Designing a minibinder against a TetR family regulator

The target is a TetR family transcriptional regulator from Algoriphagus: MEKLSDKKTSIFDSALELINEHGFHGCPISQVAKNAGVAAGTIYTYFQSKDELILGLFEYASQQIKNFVSSKDDRKLNFEERFFNYWRNLSEFYFKNPSIHGFYDQFLNSPFNSEENQNKPNIWHEWCYSFFEMGVEEGAIKKINPVILSIMVNTNVNSIVKVRKSFGKKLAKNNLDLEEIPNLIWAGIKK

The starting design is a 64-residue minibinder: SSMSDSEKVMALLIILNIGLDILSAASDDDDDDDDDEDSEEEKLGFRLIRFALRKLKDFFEQQQ

The predicted pose of the binder on its target:
Amino acid sequence: MEKLSDKKTSIFDSALELINEHGFHGCPISQVAKNAGVAAGTIYTYFQSKDELILGLFEYASQQIKNFVSSKDDRKLNFEERFFNYWRNLSEFYFKNPSIHGFYDQFLNSPFNSEENQNKPNIWHEWCYSFFEMGVEEGAIKKINPVILSIMVNTNVNSIVKVRKSFGKKLAKNNLDLEEIPNLIWAGIKK
Amino acid sequence: SSMSDSEKVMALLIILNIGLDILSAASDDDDDDDDDEDSEEEKLGFRLIRFALRKLKDFFEQQQ
């Protein structure tokens, strides 16, 4: 059973803030410690390096996303309903948790997301692959690689949340309604 | 030689994603400009999204 201490949580929260404000280069261990209210030596009892802290934070973020989305997935529903629930719940998580969303997005586009790390199991990504695999196996969606489906859908949710946060007025000015996008994606992938 | 309907739909979904990604990346240059003028990246992003959405809607409406 993994133990998460109050200090470890404070360290993660400090790192989330710094990375969101300044990127990965603006997250030195000394500043993480200062903002978390701990000595720098305390951080090294949990993480041997900044890279380990960032990788641990990625696993923590993945667990939070997975827990929220999976807890709201009702497997008694048909897959179409489960797909729209998946879309809505992932979007809601990102809106409600901007620090985790911002870190997760930056991590995926960073050198920390190396080829070696991409080959390691990730609890959120594995759940997503299984989810779309069920849709293919039930014959609800086209026979597309579930990894590709997961990436396509998740990338669209991620980008839409970012665009809505930054361009709300410009979306209205340009007469763009992003609410129809999940319906169009469903229409494109359904069998 | 011509693209199947399924291939056309997937291409339009890719164009939609590219437009969204361009627009989302443009938000990282976010000095609040007082003048409301879209950057060239923003203009491209909006054009791609509008194009893809219109074509996808037209495609699915024609199948009724």

The site is a mostly helical surface running from target M152 to G188. The binder's first helix lays L13, L16, L20 and L23 along target I185, I181, I160 and V163, with N17 beside the polar target residue N156. Its second helix covers target L176 and L184, and the acidic loop between the helices passes target K170. All structures and binding effects described here come from computation, and none has been measured in a laboratory.

1. The first trial is N17Q, in the binder's first helix, where the asparagine rests against target N156. Computed binding goes up, and the replacement is kept. The glutamine contacts target T155 and hydrogen-bonds to S159 and to N156, including its backbone. One extra methylene probably brings the amide within reach of these polar partners. Nearby packing also shifts, with binder L13 drawing back from target I185.

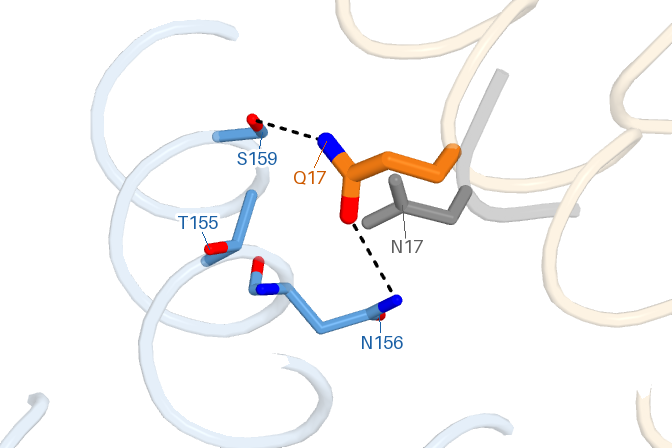
N17Q beside target T155, N156 and S159, with the old side chain in gray, the new one in orange and target residues in blue. Dashes in these pictures mark polar contacts in a single prediction; a bond that most other predictions lack is treated as absent in the text.

2. D33P changes a loop aspartate that has no lasting contact with the target. The replacement is predicted to be tolerated, and the best design so far stays as it is. The proline finds no partner either, so removing a charge and restricting the backbone here seem to matter little on their own.

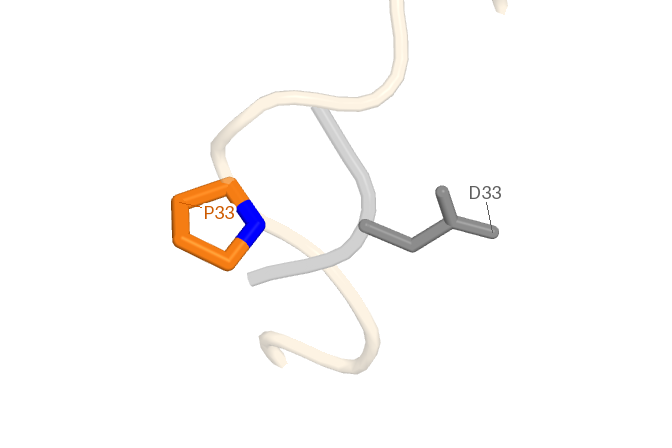
D33P, with the old binder laid onto the new pose and no target residue near enough to draw.

3. K57I replaces a second-helix lysine that forms a salt bridge with target E180 and leans on L184. Computed binding is about the same, and the lysine stays. Isoleucine gives up the salt bridge but still meets L184, while binder L13 regains target I185. Either the ion pair is worth little or the hydrophobic packing makes up for it.

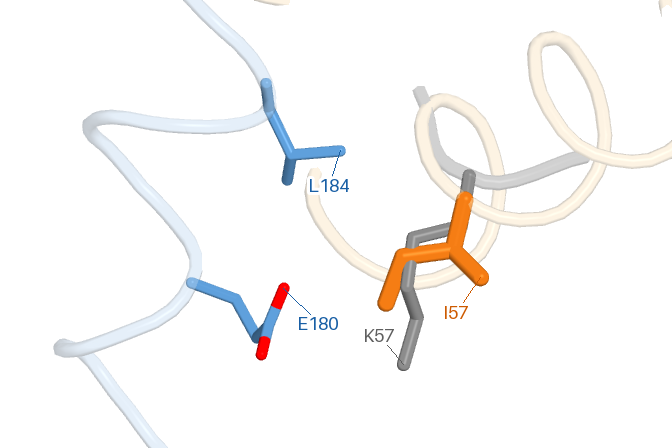
K57I with target E180 and L184.

4. This trial combines S27A+D28E+R50D+F60Y. Binder S27 touches target F167, D28 has no regular partner, R50 hydrogen-bonds to target N174 and lies on L176, and F60 covers target L184, A187 and G188. The set is predicted to be tolerated, with no clear gain, and is not carried forward. Binder Y60 adds hydrogen bonds to the backbone of target L184 and G188, whereas D50 loses those to N174. Binder E28 pairs with target K162 but also approaches the like-charged D105. Gains and losses may cancel.

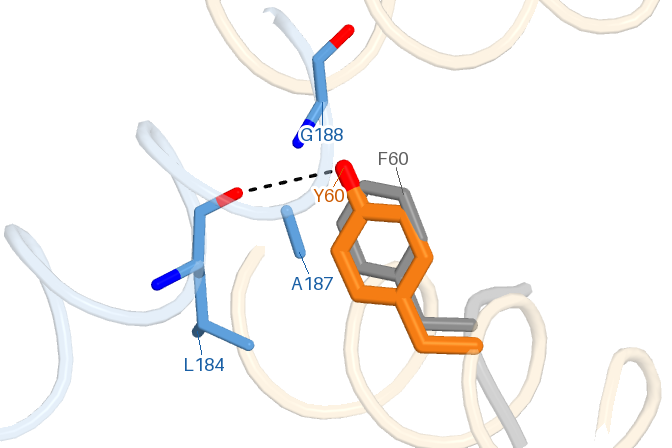
F60Y with target L184, A187 and G188.

5. L23Q alters a first-helix leucine seated against target V163 and F167. Computed binding goes down sharply, and the leucine is retained. Glutamine reaches the same residues, which points to chemistry as the cause: an amide pressed against valine and phenylalanine probably sheds water without receiving hydrogen bonds in return.

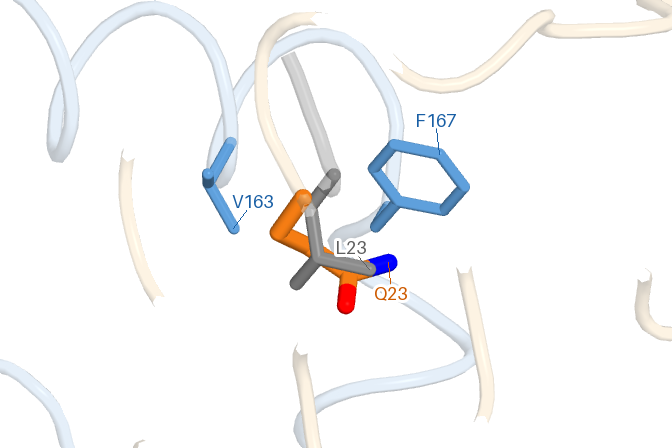
L23Q with target V163 and F167.

6. L13F changes a first-helix leucine that only grazes target M152 and I185 in the best design so far. The replacement is predicted to be advantageous and joins N17Q. The ring settles against target L184 and I185, apparently filling hydrophobic space that leucine leaves open.

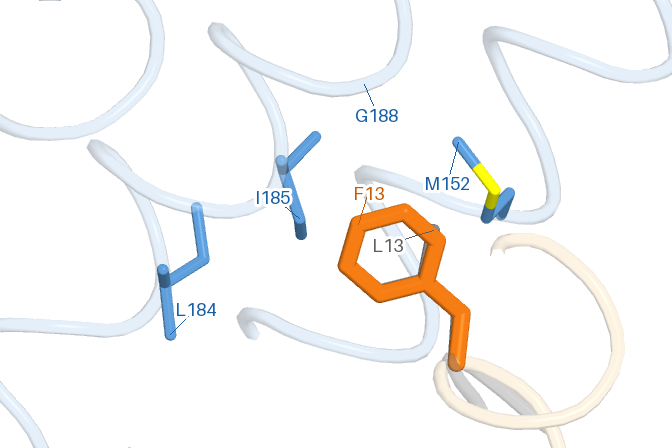
L13F with target M152, L184, I185 and G188.

7. Next is Q17R+D21F+D38E+R50Y. Binder Q17 hydrogen-bonds to target N156 and S159, D21 also bonds to S159, D38 pairs with target K170, and R50 bonds to target N174. Computed binding goes down, and the set is dropped. R17 holds S159 but loses N156, and F21 has no stable contact. E38 trades the salt bridge for packing against K170 and a hydrogen bond to N174, while Y50 keeps only target L176. The thinner polar network is a plausible cause, though no single replacement can be blamed.

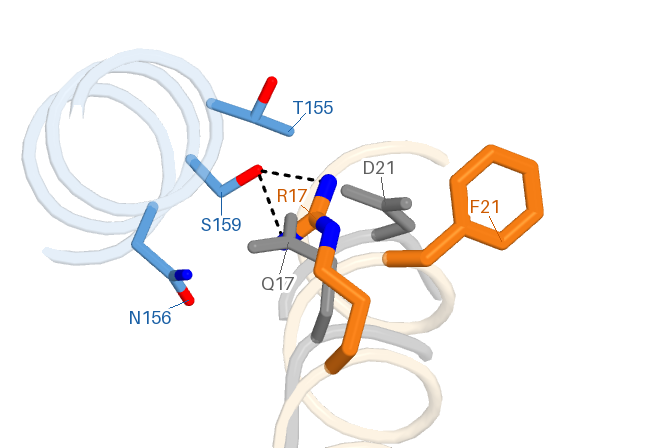
Q17R+D21F with target T155, N156 and S159.

8. D34E lengthens a loop aspartate that has no consistent partner on the target. Computed binding holds level, so the change is not adopted. Glutamate reaches target K169, but this contact from a presumably mobile loop seems to add little.

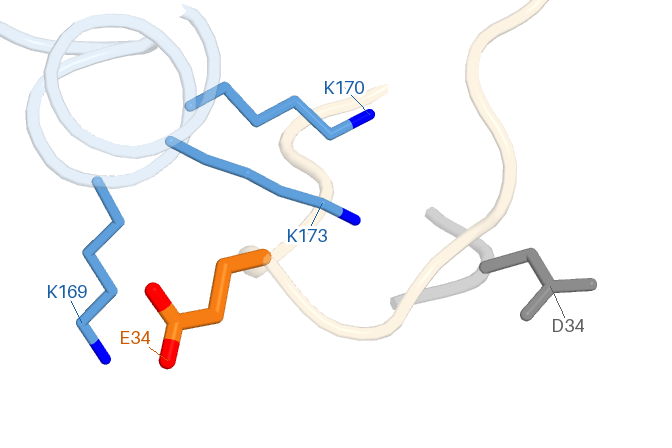
D34E near target K169, K170 and K173, with the old binder laid onto the new pose.

9. L23I+F46L+R50H+L56Y involves both helices. Binder L23 sits on target V163 and F167, F46 on K170, N174 and L176, R50 on N174 and L176, and L56 on L184. The combination is predicted to be damaging and is set aside. Binder I23 keeps its partners and Y56 adds target N183 and A187, but the smaller L46 exchanges target K170 and L176 for F167. Binder H50 and Q17 each have reduced hydrogen bonding. These losses may outweigh the added packing, although their separate effects are unknown.

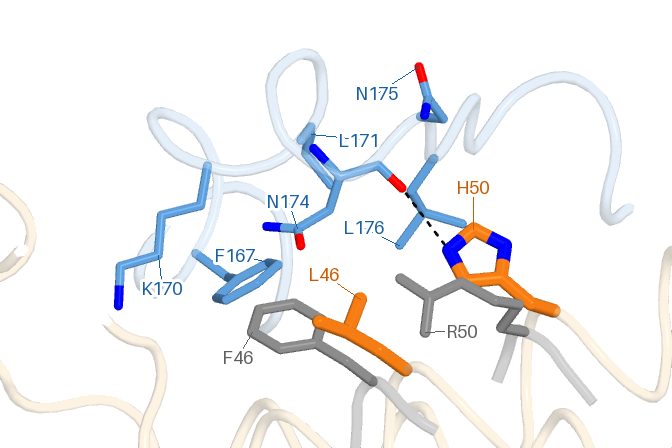
F46L+R50H with target F167, K170, N174 and L176.

10. In S24I+D33P+D34E+L53M, the original serine touches target K162, the loop aspartates have no settled partners, and the leucine rests on target I181. Computed binding goes up, and all four replacements enter the best design so far. Binder I24 spreads across target S159, K162 and V163, and M53 spans target I181 and L184. The loop now docks: P33 and E34 lie against target S166 and F167, the P33 backbone bonds to K170, and E34 bonds to the backbone of G168, K169 and K170. Binder K57 loses its contacts with target E180 and L184. Each loop replacement is neutral alone in earlier trials, so the gain may come from their cooperation, from the broader helix packing, or from both.

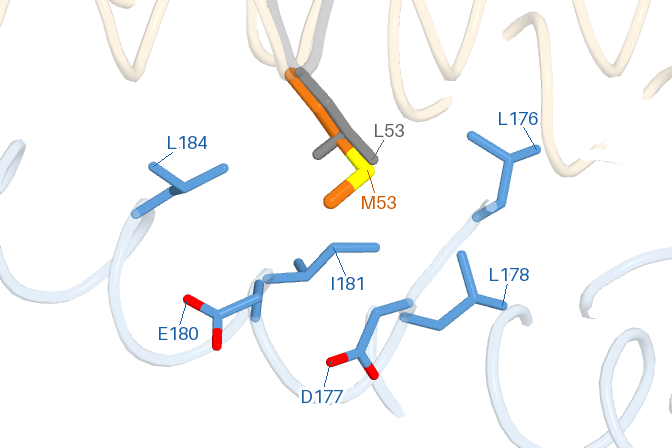
L53M with target L176, E180, I181 and L184 among its neighbours.

11. L20V shortens a first-helix side chain nestled among target S159, I160 and V163. The replacement is predicted to be damaging, and leucine stays. Valine keeps only S159, and binder Q17 loses its hydrogen bond to target N156. The shorter, beta-branched residue probably cannot fill this hydrophobic recess and disturbs the seating of the helix.

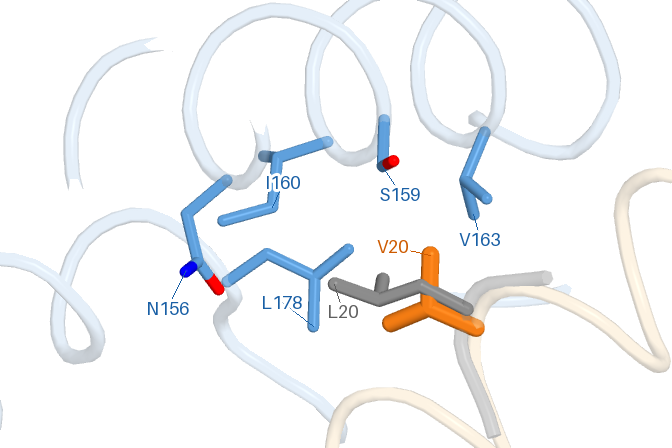
L20V with target N156, S159, I160 and V163.

12. This trial makes Q17E+L20I+E37A+R50Y. Binder Q17 bonds to target N156 and S159, L20 contacts target S159, I160 and V163, E37 just brushes target K170, and R50 bonds to the backbone of target N174. Computed binding goes down steeply, and none of the changes is kept. E17 loses N156, I20 loses I160, and Y50 loses N174. A carboxylate cannot donate hydrogen bonds as an amide does, and isoleucine shares valine's branching, so both are reasonable suspects, but the trial does not separate them from the other changes.

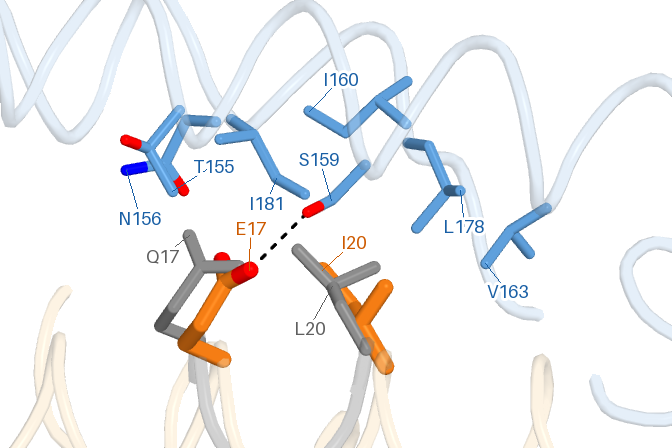
Q17E+L20I with target N156, S159, I160 and V163.

13. M10F replaces a methionine early in the first helix that lies against target M152. It is predicted to be tolerated and is not taken forward. The ring only skims M152, which suggests that close packing at this edge contributes little.

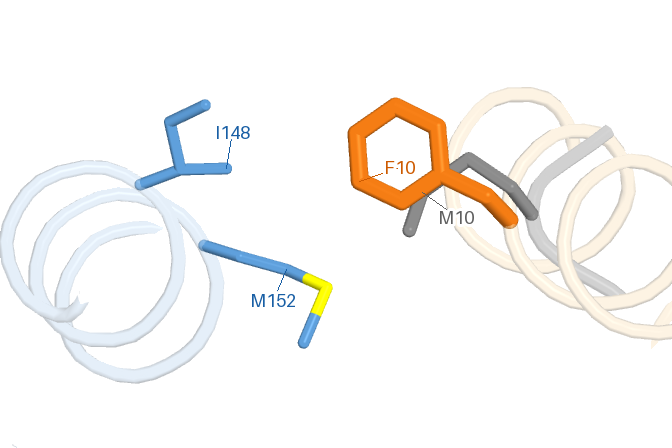
M10F with target I148 and M152.

14. S27A, now on its own, changes the first-helix serine next to target F167. Computed binding is essentially unchanged, and serine remains. Alanine makes the same contact, so the hydroxyl appears dispensable.

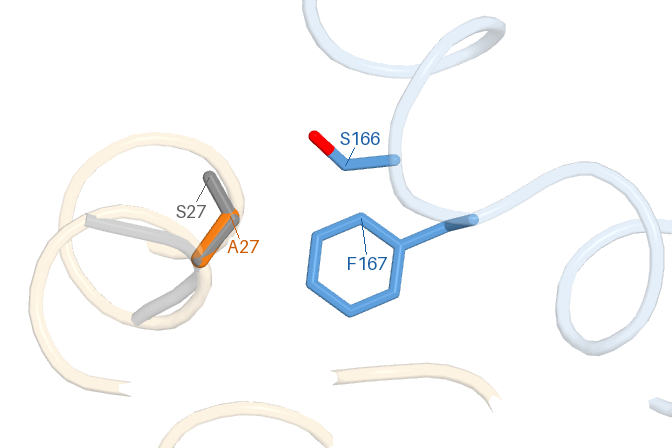
S27A with target S166 and F167.

15. D35A removes a loop carboxylate that makes no persistent contact with the target. The replacement is predicted to be tolerated, leaving the best design so far in place. Alanine does not engage the target either, as expected if this position faces solvent.

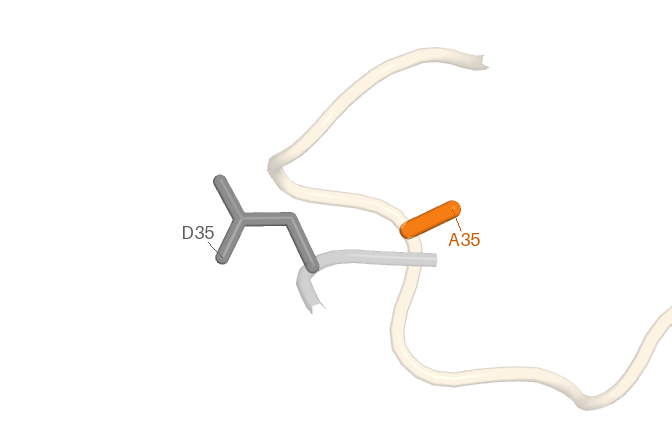
D35A, with the old binder laid onto the new pose and no target residue close enough to show.

16. V9I enlarges a first-helix valine in glancing contact with target G188. Computed binding stays about level, and valine is retained. Isoleucine makes an equally faint contact, so the added carbon seems to find nothing useful to fill.

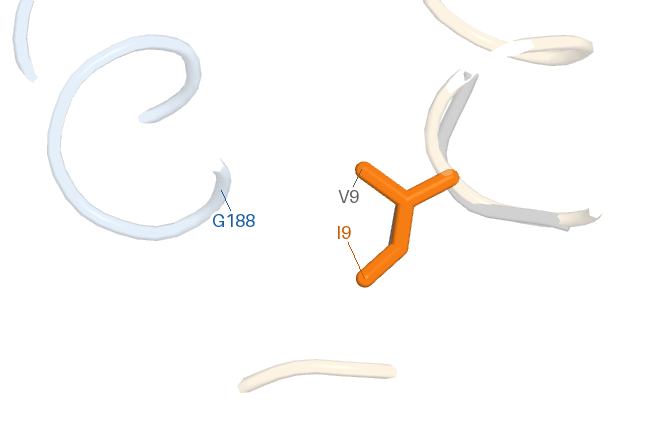
V9I with target G188.

The best design overall carries L13F+N17Q+S24I+D33P+D34E+L53M: SSMSDSEKVMALFIILQIGLDILIAASDDDDDPEDDEDSEEEKLGFRLIRFAMRKLKDFFEQQQ

Its computed binding is far better than that of the starting design, and its interface is predicted with confidence.

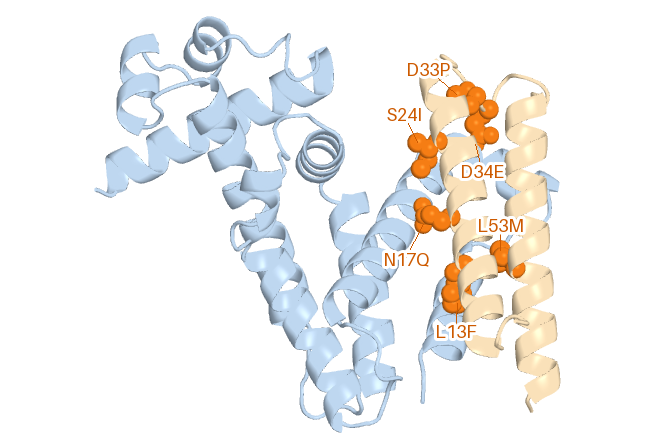
The final complex, with the target in pale blue, the binder in pale orange and side chains that differ from the start as orange spheres.

The predictions favor a binder whose first helix presents a well-fitted hydrophobic face around a polar anchor. Phenylalanine at position 13 covers target L184 and I185, leucine at 20 reaches target I160 and V163, and leucine at 23 meets target V163 and F167. At 17, the preferred residue is glutamine, a neutral amide long enough to bond to target N156 and S159.

The favored model also has isoleucine at 24, methionine at 53, and a loop docked through P33 and E34 against target S166 to K170, though these are supported only as a group. Binder D38 and E42 supply negative charge beside target K170. On the second helix, F46, I49 and R50 cover target L176, while L56 and F60 cover target L184.

The predictions argue most directly against a polar side chain at binder position 23 and a shorter one at 20. A charge at 17, isoleucine at 20 and loss of the ring at 46 also deserve caution, although each appears only within an unfavorable combination. Positions 9, 10, 27, 35 and 57 accept the replacements tried with little change in computed binding, and look like the places with most room for variation.